# Substitutions in a nanobody modelled against elongation factor 1-beta

The target was elongation factor 1-beta from a Candidatus Bathyarchaeota archaeon.

Target sequence: MRILGGICMGRVMATIRVFPSTTEEDLNLLVESIDAKLPSEARLYTYRREPIAFGIEALILEVIVPEETMGEVLDRVEEAIRSVEGVSEVEVILTRRV

Starting nanobody, numbered sequentially: QVQLVESGGGSVQAGGSLRLSCAASGSISSFNVMGWFRQAPGKEREGVAALGTILGDTYYANSVKGRFTVSLDNAKNTVYLQMNSLKPEDTALYYCAANKRAVSIDYWTSNYEYWGQGTQVTVSA

Predicted starting complex, target first:
Amino acid sequence: MRILGGICMGRVMATIRVFPSTTEEDLNLLVESIDAKLPSEARLYTYRREPIAFGIEALILEVIVPEETMGEVLDRVEEAIRSVEGVSEVEVILTRRV
Amino acid sequence: QVQLVESGGGSVQAGGSLRLSCAASGSISSFNVMGWFRQAPGKEREGVAALGTILGDTYYANSVKGRFTVSLDNAKNTVYLQMNSLKPEDTALYYCAANKRAVSIDYWTSNYEYWGQGTQVTVSA
């Protein structure tokens, strides 16, 4: 946690599930497209794949955002991800201070 | 300009241990992830272990879980790979790698931005 002028300037890690509208072989391109569209306040930290059913995988993204503006920034993150061709659904699973 | 230099490789009998080091000449704080990869003769390069530099979180390939430990010394700008209970199957050229952008932690990609030249590990039966 970083402190500036008596104000606690924290960071939040948001775990975001992204359901692709296509098969799993597009996931690397999808991540590149998502990363390119994220607002400047957000940082894609790591990602992984989550099997859901036969032949279907979701992306699990770990995205860092400022705590103070978390609500506004996460809304813009979700909008950005949904704007990417090949994304079907987006859901924020959890958030945690980091 | 970032350079990664691996050291600590060598020959050891099965069941033995080695510790690899990866010294970075540039600032480690600029990377998201540092990792270790290996390539055995006739095989594709594969991911071994990775460390997220922001949180210190660690990730391992299934074949090395419980035997290998990756760690970071910020003061020395160095990432380590402690390899215990070594098996002949661990014989490979080991590479240190680093990336400023996000990487997959479960599908080990080989498209990291920066790579060392490698250090040989040989495990005899």

All structures and changes in binding described here came from computation, not from measurement.

## 1. V103R

The substitution V103R, in the nanobody's CDR3, made predicted affinity much lower. The valine had formed a backbone-to-backbone hydrogen bond with Y47, on a strand of the target, but the mutant could not be placed reliably. One possible reason was that a positive charge was poorly accommodated beside this arginine-rich surface. The starting design remained the parent, meaning the best design so far and the basis of the next mutant.

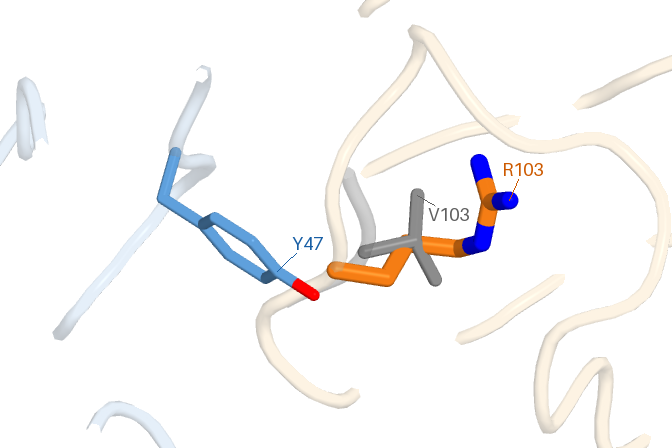
V103R beside target Y47, with the old side chain in gray, the new one in orange and target residues in blue. Dashes in these pictures mark polar contacts in a single prediction; the description keeps to bonds found in a majority of the models.

## 2. R101Y

Predicted affinity was lower with R101Y in CDR3. The arginine had only grazed D35 on a target helix, whereas the tyrosine hydrogen-bonded to it and lay against target D35, L44 and Y47. Farther along the loop, however, binder D106 and Y107 lost their hold on target R48 and R49. The local gain seemed to have cost more valuable contacts, and the substitution was dropped.

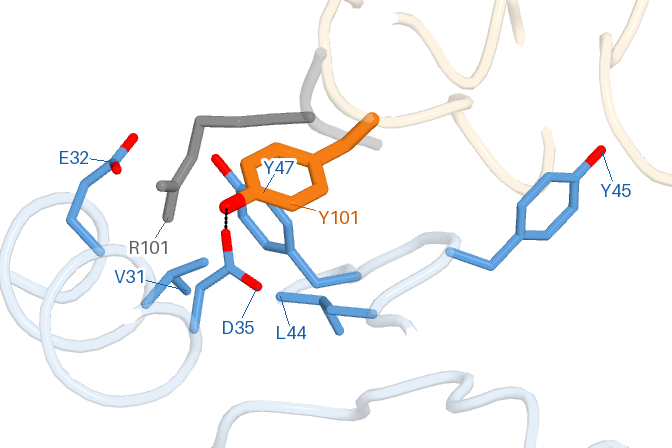
R101Y near target D35, L44 and Y47, with the old binder laid onto the new pose.

## 3. I54R

With I54R in CDR2, predicted affinity was much lower, and the parent was kept. The isoleucine had rested against target Y45 and I64, while the mutant yielded no dependable model of the complex. Arginine was plausibly a poor match for this hydrophobic patch, especially with target R11 and R43 nearby.

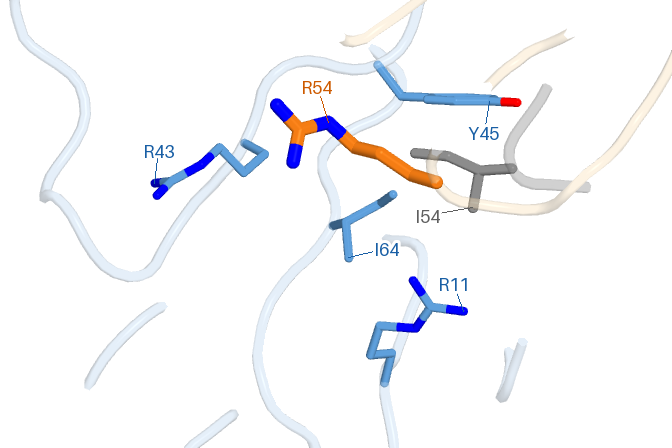
I54R with target R11, R43, Y45 and I64.

## 4. D57Y

The CDR2 substitution D57Y gave lower predicted affinity and was set aside. The aspartate had hydrogen-bonded to target Y45, whereas the tyrosine merely brushed target E62 and R96. Binder L55 gained contact with target R96, but binder Y107 came away from target R49. The ring had found little to engage, although the contacts did not establish which change mattered.

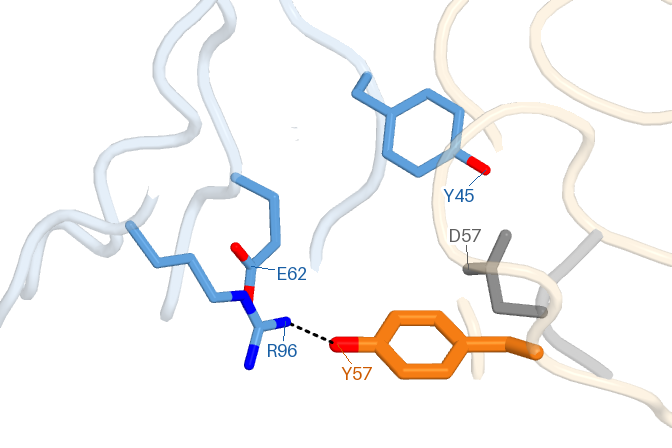
D57Y with target Y45, E62 and R96.

## 5. Y59T

Predicted affinity was essentially unchanged by Y59T in CDR2. Neither side chain touched the target consistently, and the only loss was the contact between binder L55 and target V98. Position 59 appeared to lie outside the working interface, and the parent stayed as it was.

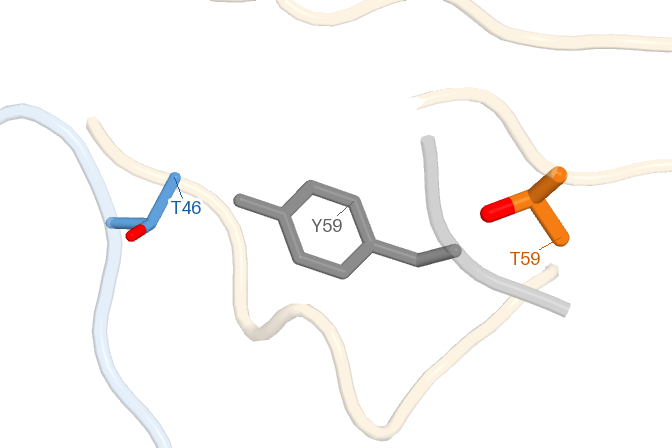
Y59T and target T46.

## 6. I105R

The CDR3 mutant I105R had higher predicted affinity and became the parent. Like the isoleucine, the arginine lay against target T46 and R48 and shared a main-chain hydrogen bond with target Y47. Its long aliphatic stem could presumably stand in for the hydrophobic side chain. The one addition was a hydrogen bond from the backbone of binder V103 to target T46, which suggested a better-seated loop but did not fully explain the gain.

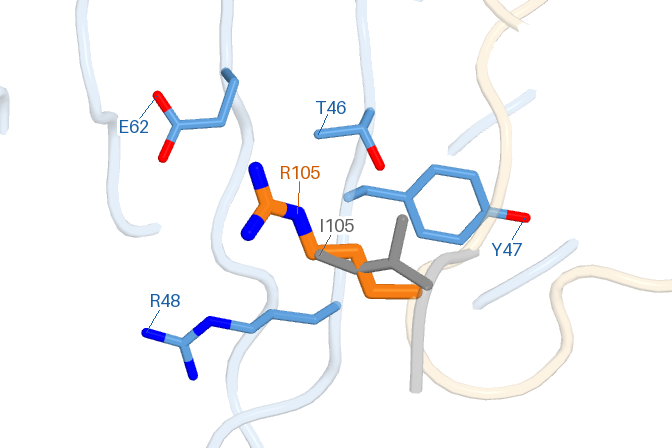
I105R with target T46, Y47, R48 and E62.

## 7. D57I

Introducing D57I in CDR2 left predicted affinity lower than that of the new parent, which was retained. The aspartate's hydrogen bond to target Y45 disappeared, and the isoleucine made no lasting contact in its place. That loss might have contributed, but so might the strain of a beta-branched side chain in the loop.

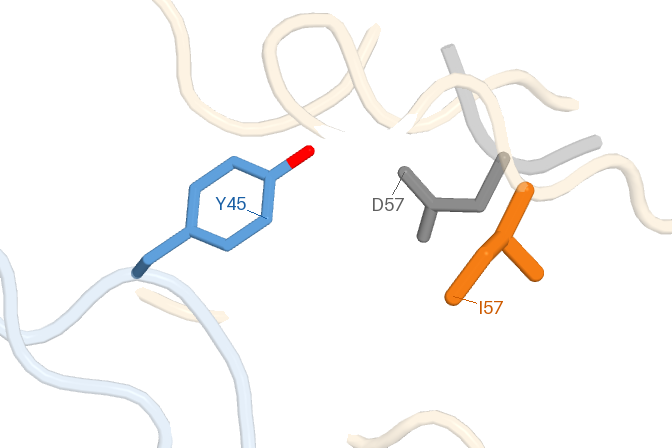
D57I beside target Y45.

## 8. S104D

Predicted affinity was higher with S104D in CDR3, and this substitution was carried forward. The serine had simply rested on target Y47. The aspartate kept that contact, added a hydrogen bond to the same residue and formed a salt bridge with target R49. Binder D106 also gained a salt bridge to R49, and binder R105 settled against Y47.

Two carboxylates now met one target arginine. This charge pairing apparently outweighed the loss of hydrogen bonds from binder N32 and V103 to target Y45 and T46, respectively, and of the contact between binder I54 and target V98.

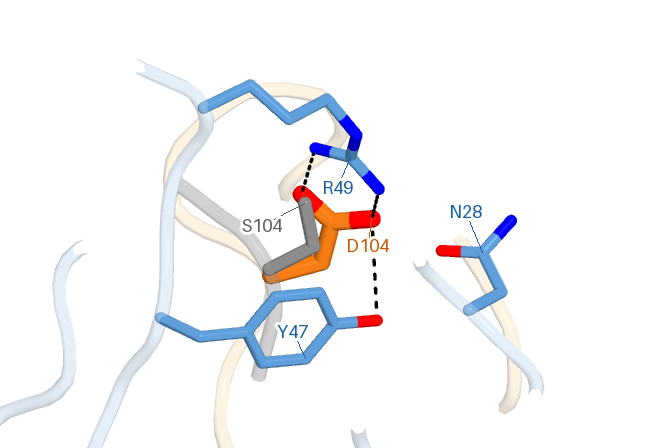
S104D with target N28, Y47 and R49.

## 9. N32I

In CDR1, N32I resulted in lower predicted affinity and was not kept. The asparagine had hydrogen-bonded to target R43 and the backbone of target L44 while touching target Y45. Isoleucine still lay against R43 and Y45, but its side chain could form no hydrogen bonds. Backbone hydrogen bonds from binder F31, I54 and V103 also vanished, although binder D57 and A102 gained contact with Y45. The amide thus seemed to support a polar network that nonpolar contact could not replace.

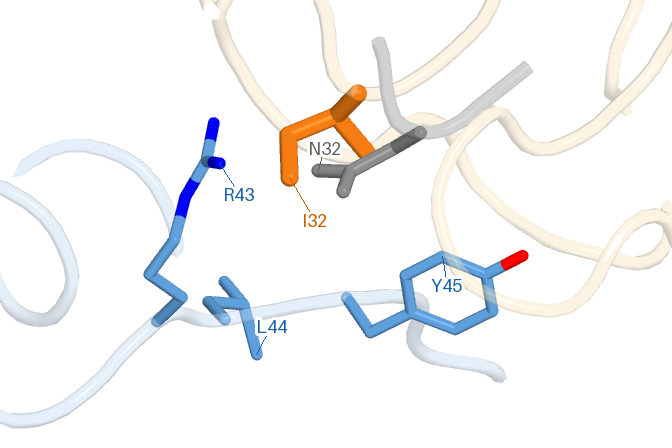
N32I with target R43, L44 and Y45.

## 10. D106H

The parent was retained after D106H, in CDR3, gave lower predicted affinity. The aspartate had leaned on target R48 and held target R49 through both a salt bridge and a hydrogen bond to its backbone. Histidine touched both arginines but made neither bond, probably because it lacked the carboxylate. Binder D104 also lost its hydrogen bond to target Y47, and binder Y107 its contact with R49.

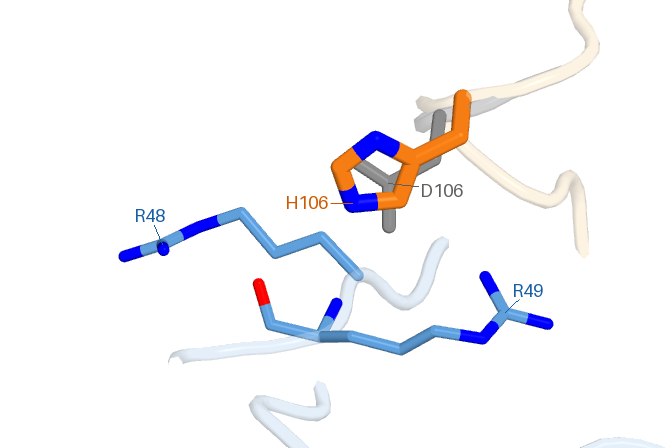
D106H with target R48 and R49.

## 11. D106Y

Predicted affinity was much lower for D106Y, which was discarded. The tyrosine kept none of the aspartate's interactions with target R48 and R49, and binder R105 no longer rested on target Y47. Aromatic rings can stack against arginine, but this one found no stable contact, suggesting that the site suited a small acidic group.

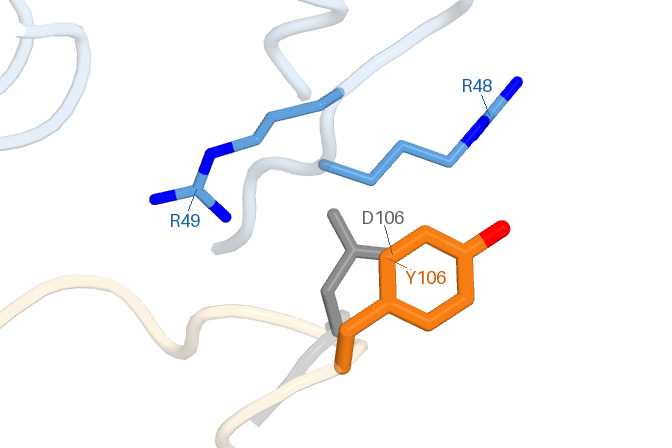
D106Y with target R48 and R49.

## 12. D57L

The CDR2 mutant D57L had about the same predicted affinity as the parent and did not replace it. Leucine gave up the hydrogen bond to target Y45 and made no persistent contact. Elsewhere, binder R105 formed a salt bridge with target E62 but came close to the like charge of target R48. The bond to Y45 therefore appeared dispensable, at least in this parent, and its loss alone was an insufficient account of the results with tyrosine and isoleucine.

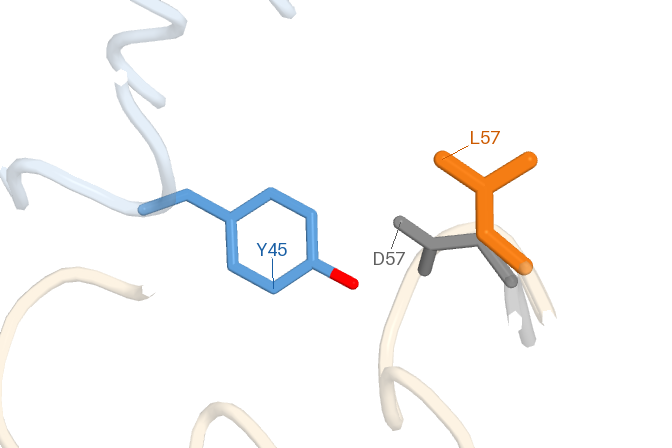
D57L beside target Y45.

## 13. V103Y

With V103Y in CDR3, predicted affinity was higher, and the mutant became the parent. In the previous parent, the valine had touched target T46 and paired its backbone with those of target Y45 and Y47. Tyrosine preserved all of this, lay against Y45, and added one hydrogen bond to Y45 and another from its backbone to T46.

Binder N32 and T53 also gained hydrogen bonds to Y45, and binder I54 regained target V98. Binder I54, L55 and D57 lost their respective contacts with target I64, V98 and Y45. The neutral ring seemed to draw all three loops around Y45, which implied that bulk alone had not been the difficulty with arginine at this position.

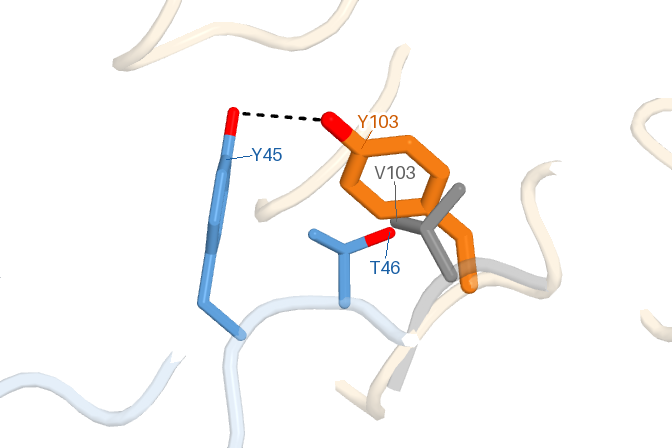
V103Y with target Y45 and T46.

## 14. N32D

The CDR1 substitution N32D made predicted affinity much lower and was not carried forward. Aspartate formed a salt bridge with target R43, but gave up the asparagine's hydrogen bonds to the backbone of target L44 and Y45 and its contact with Y45. The nanobody shifted: its T53 and I54 lost their hydrogen bonds to Y45, and I54 moved from target V98 toward target R11 and R43. Unlike an amide, a carboxylate cannot donate a hydrogen bond to a backbone carbonyl, which may explain why so similar a shape served so poorly.

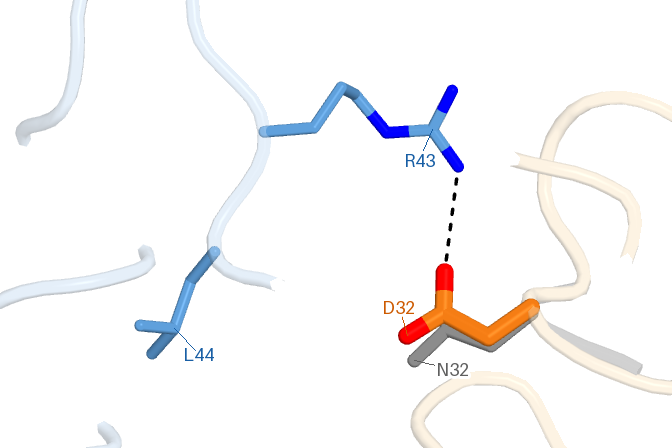
N32D near target R43 and L44, with the old binder laid onto the new pose.

## 15. D104Y

Predicted affinity was lower when D104Y was made in CDR3, so the aspartate stayed. The tyrosine spread across target Y47, R48 and R49, but offered R49 a hydrogen bond in place of a salt bridge. Binder D106 lost its own salt bridge and its contact with R48, while binder R105 left Y47 and approached the positive R48. A broader contact apparently could not compensate for the disrupted charge pairing.

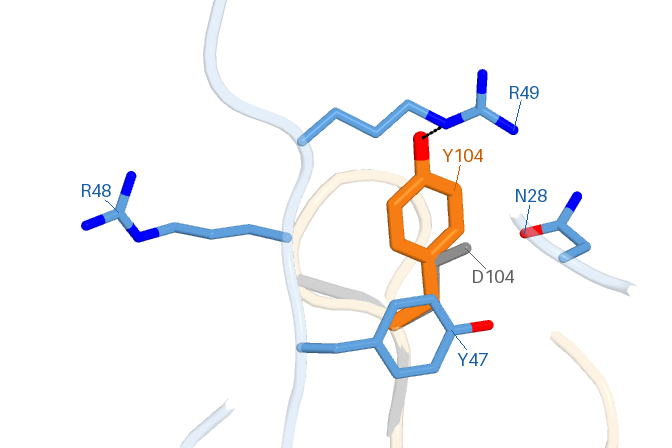
D104Y with target N28, Y47, R48 and R49.

## 16. G52F

For G52F in CDR2, predicted affinity was much lower, and the parent was unchanged. The glycine had scarcely reached target Y45, whereas the phenylalanine pressed against target T46. Binder T53 lost its hydrogen bond to Y45, and binder Y103 lost both its side-chain hydrogen bond and its packing there. Although binder I54 and L55 picked up other contacts, the new ring had probably intruded on space that Y103 needed.

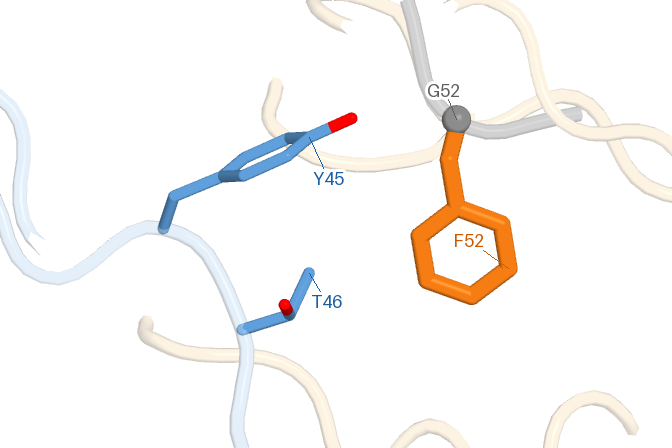
G52F with target Y45 and T46.

## 17. D106L

The CDR3 mutant D106L showed much lower predicted affinity and was dropped. Leucine retained none of the aspartate's contacts with target R48 and R49, and binder R105 and Y107 parted from target Y47 and R49, respectively. Gains by binder I54 and D57 did not offset this. As with histidine and tyrosine, removing the carboxylate seemed to loosen this stretch of the loop.

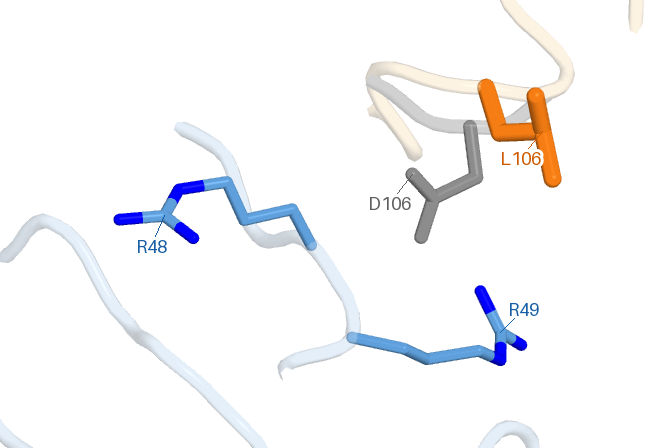
D106L with target R48 and R49.

## 18. D104E

Predicted affinity was lower with D104E in CDR3, and the parent was kept. Glutamate preserved both the contact with target Y47 and the salt bridge to target R49. However, binder R105 lost Y47, and binder D106 lost target R48 and its hydrogen bond to the R49 backbone, despite gains by binder I54 and D57. The extra methylene plausibly displaced these neighbours, indicating that length mattered as well as charge.

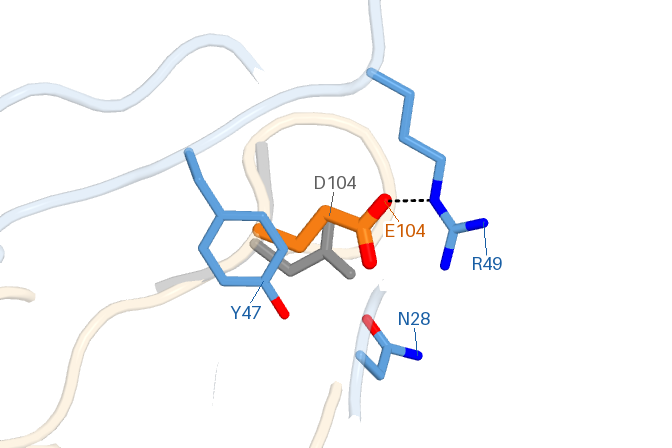
D104E with target N28, Y47 and R49.

## The final design and what the target favored

The best design was the mutant from section 13, which combined V103Y, S104D and I105R. Its predicted affinity was much higher than that of the starting nanobody, and its interface was modelled with confidence.

Final sequence: QVQLVESGGGSVQAGGSLRLSCAASGSISSFNVMGWFRQAPGKEREGVAALGTILGDTYYANSVKGRFTVSLDNAKNTVYLQMNSLKPEDTALYYCAANKRAYDRDYWTSNYEYWGQGTQVTVSA

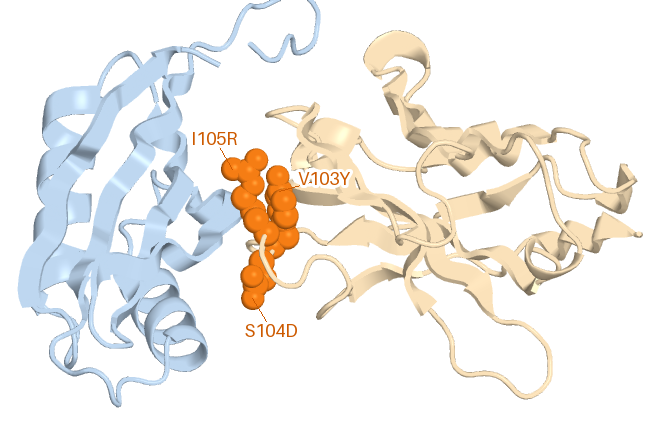
The final complex, with the target in pale blue, the binder in pale orange and the side chains of V103Y, S104D and I105R as orange spheres.

The predictions favored a binder that followed the target strand from R43 to R49, with CDR3 backbone hydrogen bonds to Y45 and Y47 and all three loops converging on Y45. Around that residue, they favored a neutral amide at binder position 32, a tyrosine at 103 and a glycine at 52 that left room for it. Hydrophobic binder residues I54 and L55 covered target M13, Y45 and V98 between them. At the other end, short acidic side chains at binder positions 104 and 106 paired with target R49, while arginine at 105 lay along target T46, Y47 and R48.

The predictions disfavored arginine at binder positions 54 and 103, a bulky ring at 52, tyrosine at 101, and either isoleucine or aspartate at 32. Every tested replacement of the aspartates at 104 and 106 was also unfavorable, even glutamate at 104. Positions 57 and 59 offered no gain among the residues tried. Overall, new contacts were best avoided when they disturbed the modelled network around target Y45 or the charge pairing at target R49.